# Tuning a minibinder against a TetR-type protein

The starting design is a helical minibinder of 73 residues, and its target is an HTH TetR-type domain-containing protein from Pseudomonadota. All structures and binding effects here are predicted by computer, not measured in a laboratory.

Target sequence: MNAVNTSQKNIELDISSQIVEAAHNRFRHYGYGKTTMAEIAADIGMSAANLYRYFKNKQDIIAECANRSMCERLDRLRVAIRKPELSAIERLKAYVLTDLVISQEMAENDEKINELVNNITLQRPDMVYSKIEAENAVIEEILSYGNETGEFAIDDISNTANTIHMSLVIFNVPTFMSLYSLEEFGEKAVSVIELIVSGLAKHNQAI

Starting design: DDDEEIEKLIEKIEDLLKKDFTKETIKEIFNLLRKLVKKMKKNGKPSKDIISQVISAAAQLKQKIYNFYKSKS

This is the structural model for those sequences.
Amino acid sequence: MNAVNTSQKNIELDISSQIVEAAHNRFRHYGYGKTTMAEIAADIGMSAANLYRYFKNKQDIIAECANRSMCERLDRLRVAIRKPELSAIERLKAYVLTDLVISQEMAENDEKINELVNNITLQRPDMVYSKIEAENAVIEEILSYGNETGEFAIDDISNTANTIHMSLVIFNVPTFMSLYSLEEFGEKAVSVIELIVSGLAKHNQAI
Amino acid sequence: DDDEEIEKLIEKIEDLLKKDFTKETIKEIFNLLRKLVKKMKKNGKPSKDIISQVISAAAQLKQKIYNFYKSKS
């Protein structure tokens, strides 16, 4: 692959990112239903015809918005858990507390973000699966680390990670963020992690 | 009353979770969850028992989506 082809592809990714960012801002402010391809193009000084060269329709843009949001969430989770000074339990705590902060940030946006999330969930359950799988992989990394250091002795890392992930569901739904204060949620999240880890350690001490 | 309406929505979701998992069933469950969450948000602080039931339903749906698509990969 020559440098000219790589440079052209990078330029196209930059333009696609501008389109997605403009669309995301409109979806957040006006909602999915009240946003048109022409309005998105106008926001960034682009013709509608030129916009169609990058995305076939509004659904393709919203799917890419959702994909970028998922990638940003995963990047933040990975940064939070990959600090070398943290023990395995501290990494699990960092995971759930970071996820909670992200959910609180989403809940503080206007109600149009819920419309976007609902649209993706209804139309693309395969993307929900991909999100779950990617989040499971982050937890698996933490559990593997804990096995390596001797903090844990887990036989089935994949199943254990999925079980942990499913028990943390209350902390990553933005709509639930009004049920408790952030401080109360943080205390609950830490308590859940401590209970889980106690179960993992006691598994190894059975006589 | 309002807690009774929430409990009926939870029961509907749980009944649908027992059926064959199809796009139509997923869509109906998501619509019911959306209604349930809106009622909980509007009604203030639901009881601990209601919160526990909602968390259980959400976790079950998430697990069923995961299992369904994992079996196809």
């Amino acid at each position: 692959m020559n440098a000219v082809n790589t440079s052209q592809k990078n330029i196209e990714l930059d333009i696609s990112s501008q389109i997605v960012e403009a669309a995301h801002n409109r979806f957040r402010h006006y909602g999915y239903g009240k946003t048109t391809m022409a309005e998105i193009a106008a926001d960034i000084g682009m013709s509608a015809a030129n916009l169609y060269r990058y995305f076939k329709n509004k659904q393709d843009i919203i799917a890419e918005c959702a994909n970028r949001s998922m990638c940003e969430r995963l990047d933040r989770l990975r940064v939070a858990i990959r600090k070398p000074e943290l023990s395995a339990i501290e990494r699990l705590k960092a995971y759930v507390l970071t996820d909670l902060v992200i959910s609180q940030e989403m809940a503080e946006n206007d109600e149009k973000i819920n419309e976007l999330v609902n649209n993706i969930t209804l139309q693309r359950p395969d993307m929900v699966y991909s999100k779950i799988e990617a989040e499971n992989a982050v937890i698996e990394e933490i559990l593997s680390y804990g096995n390596e250091t001797g903090e844990f002795a887990i036989d089935d890392i994949s199943n254990t990670a999925n079980t942990i992930h499913m028990s943390l569901v209350i902390f990553n739904v933005p709509t639930f963020m009004s049920l408790y204060s952030l401080e109360e949620f943080g205390e609950k999240a830490v308590s859940v992690i401590e209970l889980i880890v106690s179960g993992l350690a006691k598994h190894n001490q059975a006589i | 009353d309002d807690d009774e309406e929430i409990e009926k929505l939870i029961e509907k979701i749980e009944d649908l979770l027992k059926k064959d998992f199809t796009k139509e069933t997923i869509k109906e469950i998501f619509n019911l969850l959306r209604k349930l969450v809106k009622k909980m948000k509007k009604n203030g602080k639901p009881s601990k028992d209601i919160i526990s039931q909602v968390i259980s339903a959400a976790a079950q749906l998430k697990q069923k989506i995961y299992n369904f698509y994992k079996s196809k990969s």

The binder's second helix rests against target Thr121, Leu122, Pro125 and Thr175, and the following loop reaches target Leu179. Its third helix runs from target Phe176 and Ile170 past Met166 to Tyr129. Each variant is compared with the reference, the best design so far.

## 1. Y66Q

Binder Tyr66, in the third helix, touches target Tyr129, Ile132 and Asn162. Does Y66Q improve or worsen predicted binding?

It worsens it, and the starting design stays the reference. The variant cannot be placed reliably, so its contacts are unknown. A flexible, polar glutamine probably cannot replace the ring's broad surface.

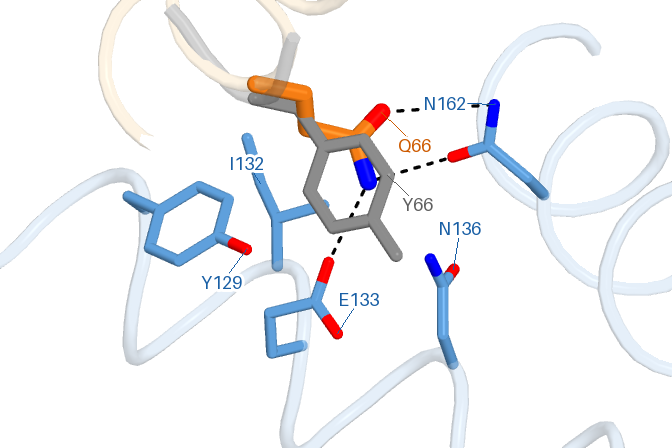
Y66Q near target Tyr129, Ile132 and Asn162, with the old side chain gray, the new one orange and target residues blue. Each close-up shows one of several predicted models, with close polar atoms joined by dashes; the text counts only contacts that most of the models share.

## 2. Y66M

Does Y66M, replacing the same ring beside target Tyr129, Ile132 and Asn162, make the binder bind better?

No, predicted binding is far worse, again with an uncertain placement, and Tyr66 stays. Methionine is nonpolar, so the two substitutions together suggest that tyrosine's shape or hydroxyl matters beyond simple greasiness.

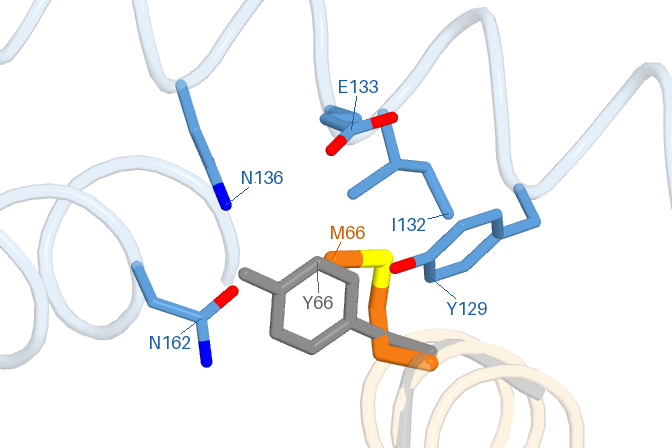
Y66M near target Tyr129, Ile132 and Asn162.

## 3. K27Y

Binder Lys27, in the second helix, only grazes target Leu122. True or false: the K27Y variant and the reference bind about equally?

True, by prediction, so the mutation is not kept. Tyr27 meets target Asn118 and Leu122, and new contacts appear elsewhere, including a hydrogen bond from binder Lys62 to target Asn172. These additions bring no clear benefit.

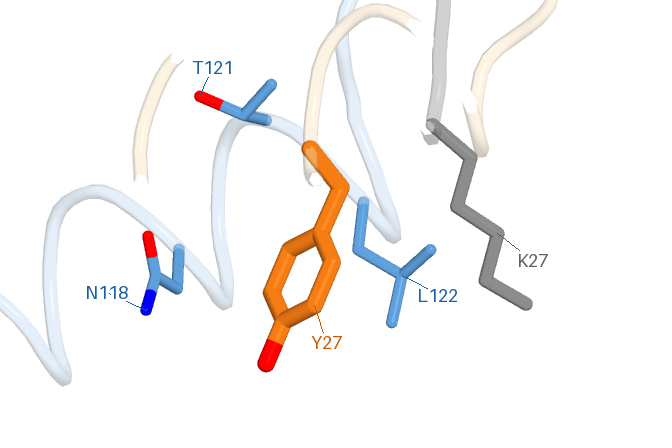
K27Y near target Asn118, Thr121 and Leu122.

## 4. L33F, V54L and I55A

Binder Leu33, in the second helix, has no consistent target contact. In the third, Val54 touches target Phe176 and Ile55 touches target Ile170. Do L33F, V54L and I55A together help or hurt?

They improve predicted binding, and this variant becomes the reference. Leu54 and Ala55 keep the same partners, Phe33 still lacks a consistent one, and binder Lys45 gains target Tyr180. Redistributing bulk may fit this nonpolar patch better, but no single mutation can be credited.

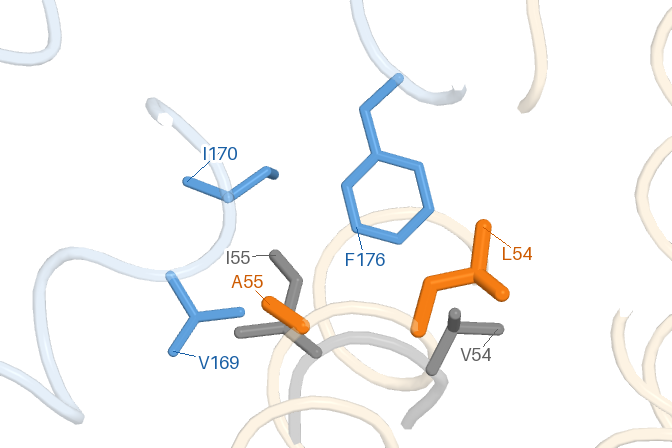
I55A and V54L near target Val169, Ile170 and Phe176.

## 5. K70E

Binder Lys70, near the end of the third helix, lies against target Tyr129. Does K70E strengthen binding?

No, modelled binding is worse, and Lys70 stays. Glu70 still touches Tyr129, but binder Ile51 loses target Leu179. A negative charge may be less welcome beside the aromatic ring and the target's nearby Glu133.

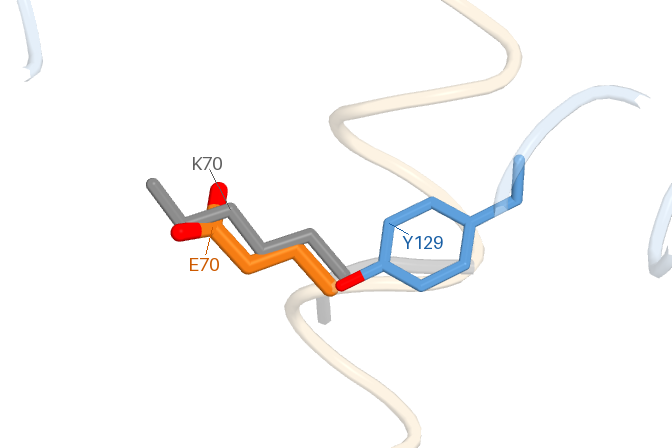
K70E beside target Tyr129.

## 6. K27I, R34Y and Y69F

Binder Lys27 touches target Leu122, Arg34 in the same helix has no lasting partner, and Tyr69 in the third helix meets target Pro125 and Tyr129. Is it true that combining K27I, R34Y and Y69F leaves binding about equal?

No, the variant is predicted to bind far worse and is dropped. All three mutations reduce polarity, but with no dependable model of the complex, the cause remains open.

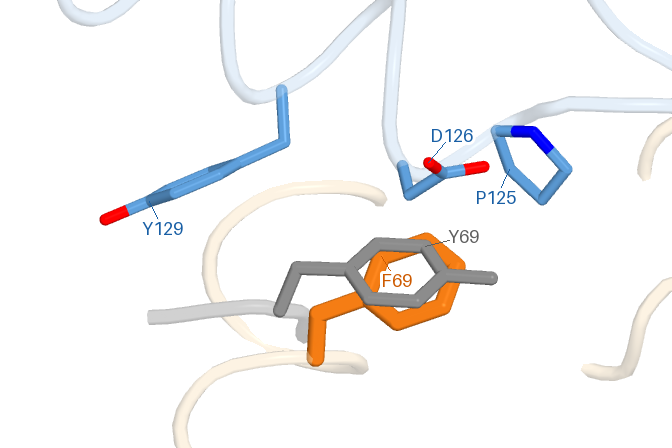
Y69F near target Pro125, Asp126 and Tyr129, with the variant laid onto the earlier design's pose.

## 7. F30Y, A55G and A59L

Binder Phe30, in the second helix, touches target Asn118. In the third, Ala55 meets target Ile170, and Ala59 meets target Met166 and Val169. Do F30Y, A55G and A59L improve or worsen binding?

They greatly worsen predicted binding and are discarded. The binder's position becomes uncertain. Extra bulk at 30 or 59 could crowd the interface, and glycine could loosen the helix, but these effects cannot be separated.

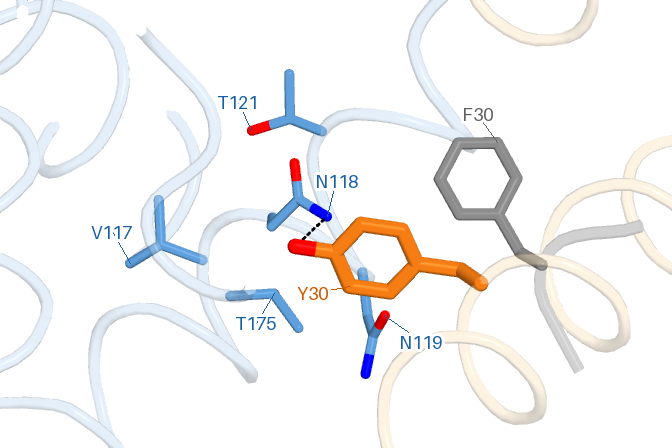
F30Y near target Val117, Asn118, Thr121 and Thr175.

## 8. A55L

Binder Ala55 sits against target Ile170. Does A55L give better binding?

No, computed binding is worse, so Ala55 remains. Leu55 reaches target Phe176 as well as Ile170, while binder Pro46 loses target Leu179. The larger side chain may prop the neighboring loop away from the target.

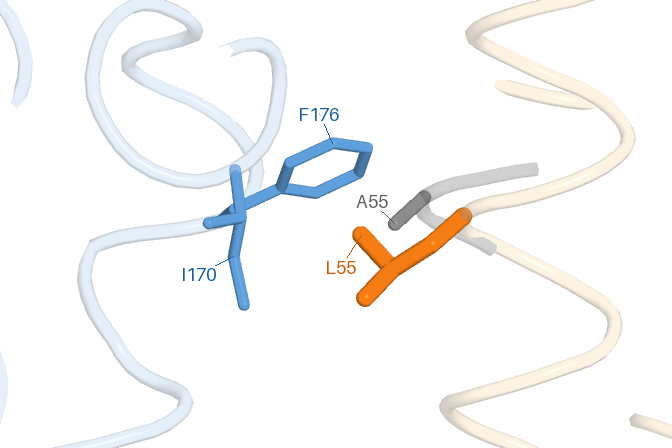
A55L near target Ile170 and Phe176.

## 9. F30L

Binder Phe30 contacts target Asn118. True or false: the F30L variant binds about as well as the reference?

False; it is predicted to bind far better and becomes the reference. Leu30 touches target Asn118, Thr121 and Leu122. Binder Lys23 and Ile26 also gain Leu122, and Lys23 hydrogen-bonds to target Gln123. Removing the rigid ring probably lets the second helix settle more snugly.

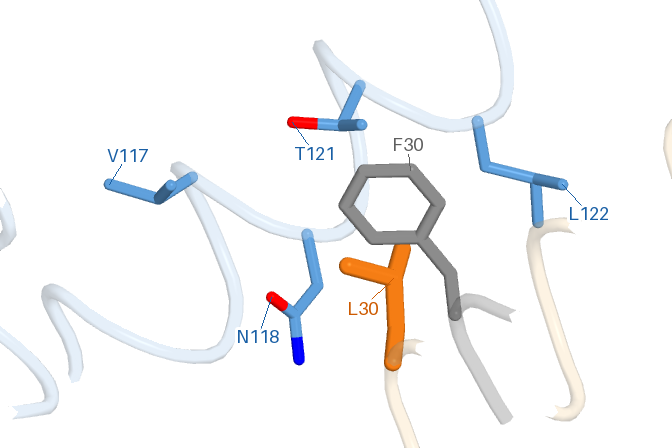
F30L near target Val117, Asn118, Thr121 and Leu122.

## 10. I26A, A59G and Y69E

Binder Ile26 touches target Leu122, Ala59 touches target Met166, and Tyr69 covers target Pro125, Asp126 and Tyr129. Are I26A, A59G and Y69E together a gain or a loss?

Neither; the prediction looks neutral, and the reference stands. Ala26 and Gly59 only brush the target, while Glu69 keeps the tyrosine's partners. Binder Val37 trades target Thr175 for Leu179, and binder Arg34 and Ala58 gain target Asn114 and Val169, respectively, perhaps offsetting the trimmed side chains.

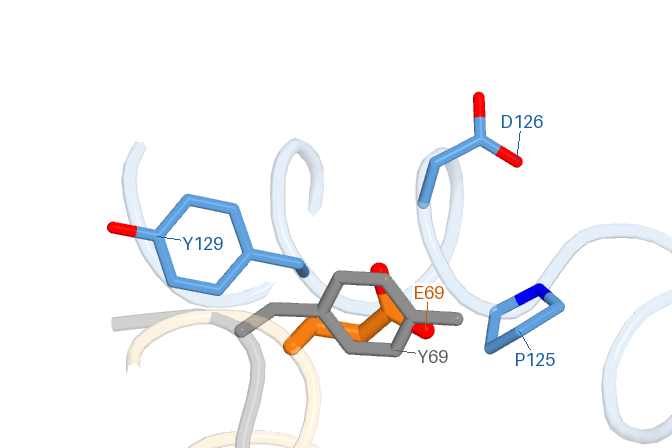
Y69E near target Pro125, Asp126 and Tyr129.

## 11. Y69W

Binder Tyr69 lies across target Pro125, Asp126 and Tyr129. Does Y69W make binding stronger?

No, expected binding stays about the same, and Tyr69 is retained. Trp69 touches the same residues. Glutamate was also tolerated in the previous combination, so ring size seems to matter little here.

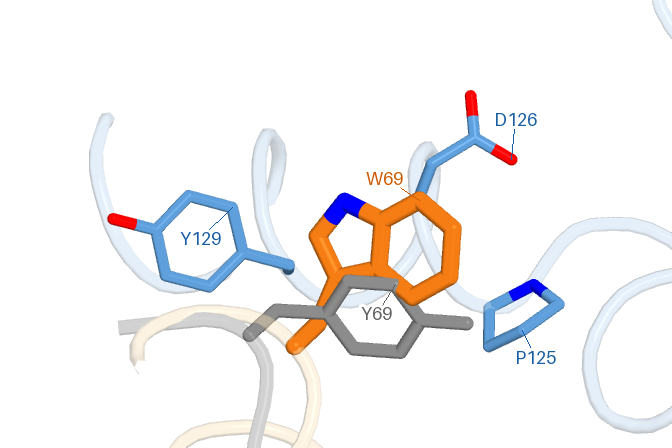
Y69W near target Pro125, Asp126 and Tyr129.

## 12. A59G

Binder Ala59 rests on target Met166. Would the A59G variant and the reference bind about equally?

Yes, they are predicted to, and Ala59 stays. Gly59 skims target Met166 and Val169, while binder Ala58 gains Val169. The lost methyl group apparently contributes little, or its neighbor compensates.

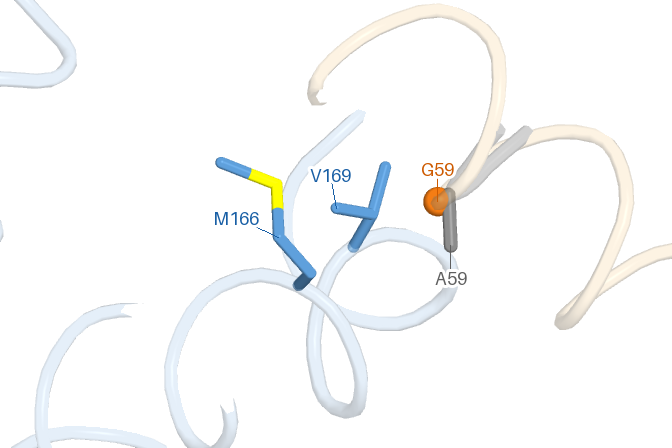
A59G near target Met166 and Val169.

## 13. K62Y

Binder Lys62, in the third helix, touches target Ile132, Met166 and Val169 and lies near the positive charge of target Lys131. Does K62Y improve or worsen binding?

It improves predicted binding, giving a new reference. Tyr62 contacts target Val128, Ile132, Val169 and Val173, although binder Val37 loses target Thr175. The ring probably suits these nonpolar side chains while removing the repulsion between the lysines.

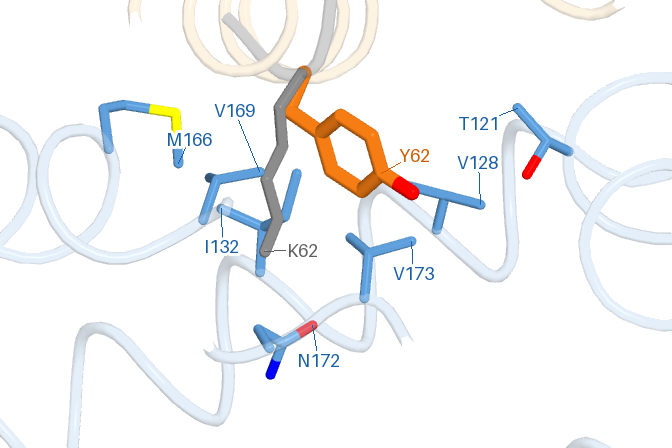
K62Y among target Val128, Ile132, Met166, Val169 and Val173.

## 14. A58P, Y62F and K70R

Along the binder's third helix, Ala58 touches target Phe176, Tyr62 meets target Val128, Ile132, Val169 and Val173, and Lys70 touches target Tyr129. Do A58P, Y62F and K70R raise affinity?

No, predicted affinity falls, and none is kept. Pro58 and Arg70 retain their partners, Phe62 exchanges Val128 for target Met166, and binder Pro46 loses its backbone hydrogen bond to target Tyr180. A proline within a helix is a plausible culprit, though it is not tested alone.

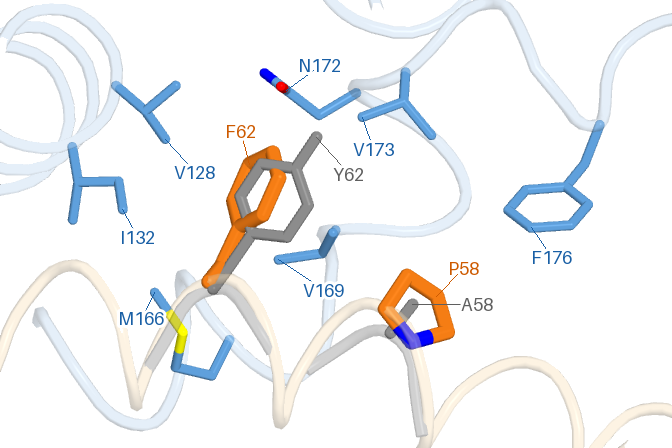
Y62F and A58P near target Val128, Ile132, Val169, Val173 and Phe176.

## 15. P46K

Binder Pro46, in the loop, nestles against target Tyr180 and forms a backbone hydrogen bond with it. True or false: P46K leaves binding about equal?

True, as modelled, so Pro46 stays. Lys46 instead hydrogen-bonds to the backbone of target Leu179. Binder Arg34 gains target Asn114, and binder Ser73 hydrogen-bonds to target Tyr129. The new interactions may simply balance those lost.

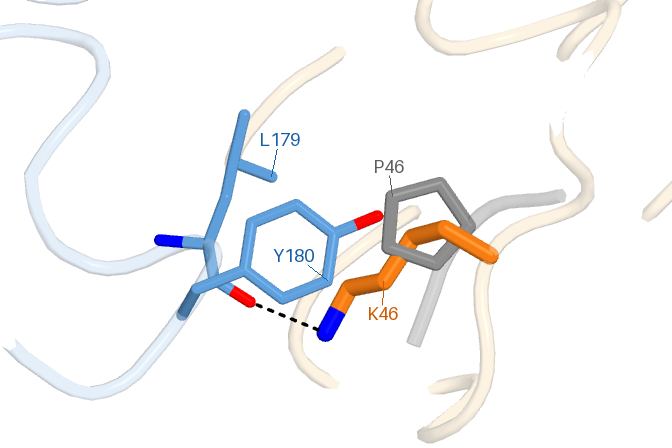
P46K near target Leu179 and Tyr180.

## The resulting design

The best design carries F30L, L33F, V54L, I55A and K62Y. It is predicted to bind far better than the start, with a confidently modelled interface.

Final sequence: DDDEEIEKLIEKIEDLLKKDFTKETIKEILNLFRKLVKKMKKNGKPSKDIISQLASAAAQLYQKIYNFYKSKS

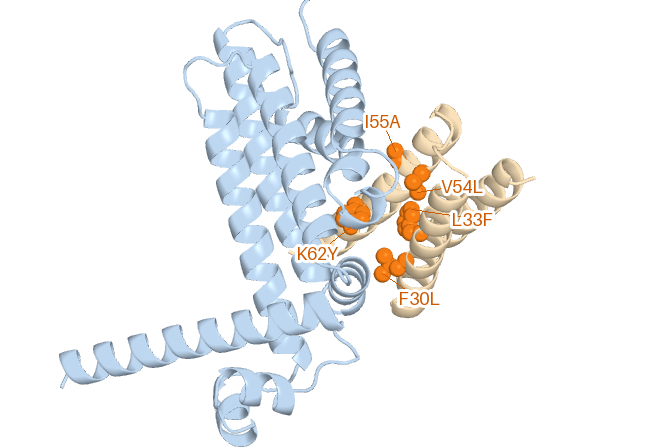
The whole final complex, with the target pale blue, the binder pale orange and side chains that differ from the start as orange spheres.

## What this target wants from a binder

The predictions favor aromatic side chains in the binder's third helix: Tyr62 against the nonpolar surface around target Ile132 and Val169, and Tyr66 against target Tyr129 and Ile132. In the second helix, they strongly prefer leucine to phenylalanine at 30, facing target Asn118 and Thr121.

In the final model, binder Phe33, Val37, Leu54 and Ala58 gather around target Phe176, with a small Ala55 against target Ile170. Polar contacts add to this core: binder Lys23 with target Gln123, Lys45 with target Glu184, and Gln63 with target Asn162. Binder positions 46 and 69 appear more forgiving.

The predictions argue against glutamine or methionine at binder position 66, leucine at 55, a return to lysine at 62, and glutamate at 70. Proline at 58 is suspect, though only from a combined variant. Overall, they favor side chains sized to fit each patch over simply adding bulk or contacts.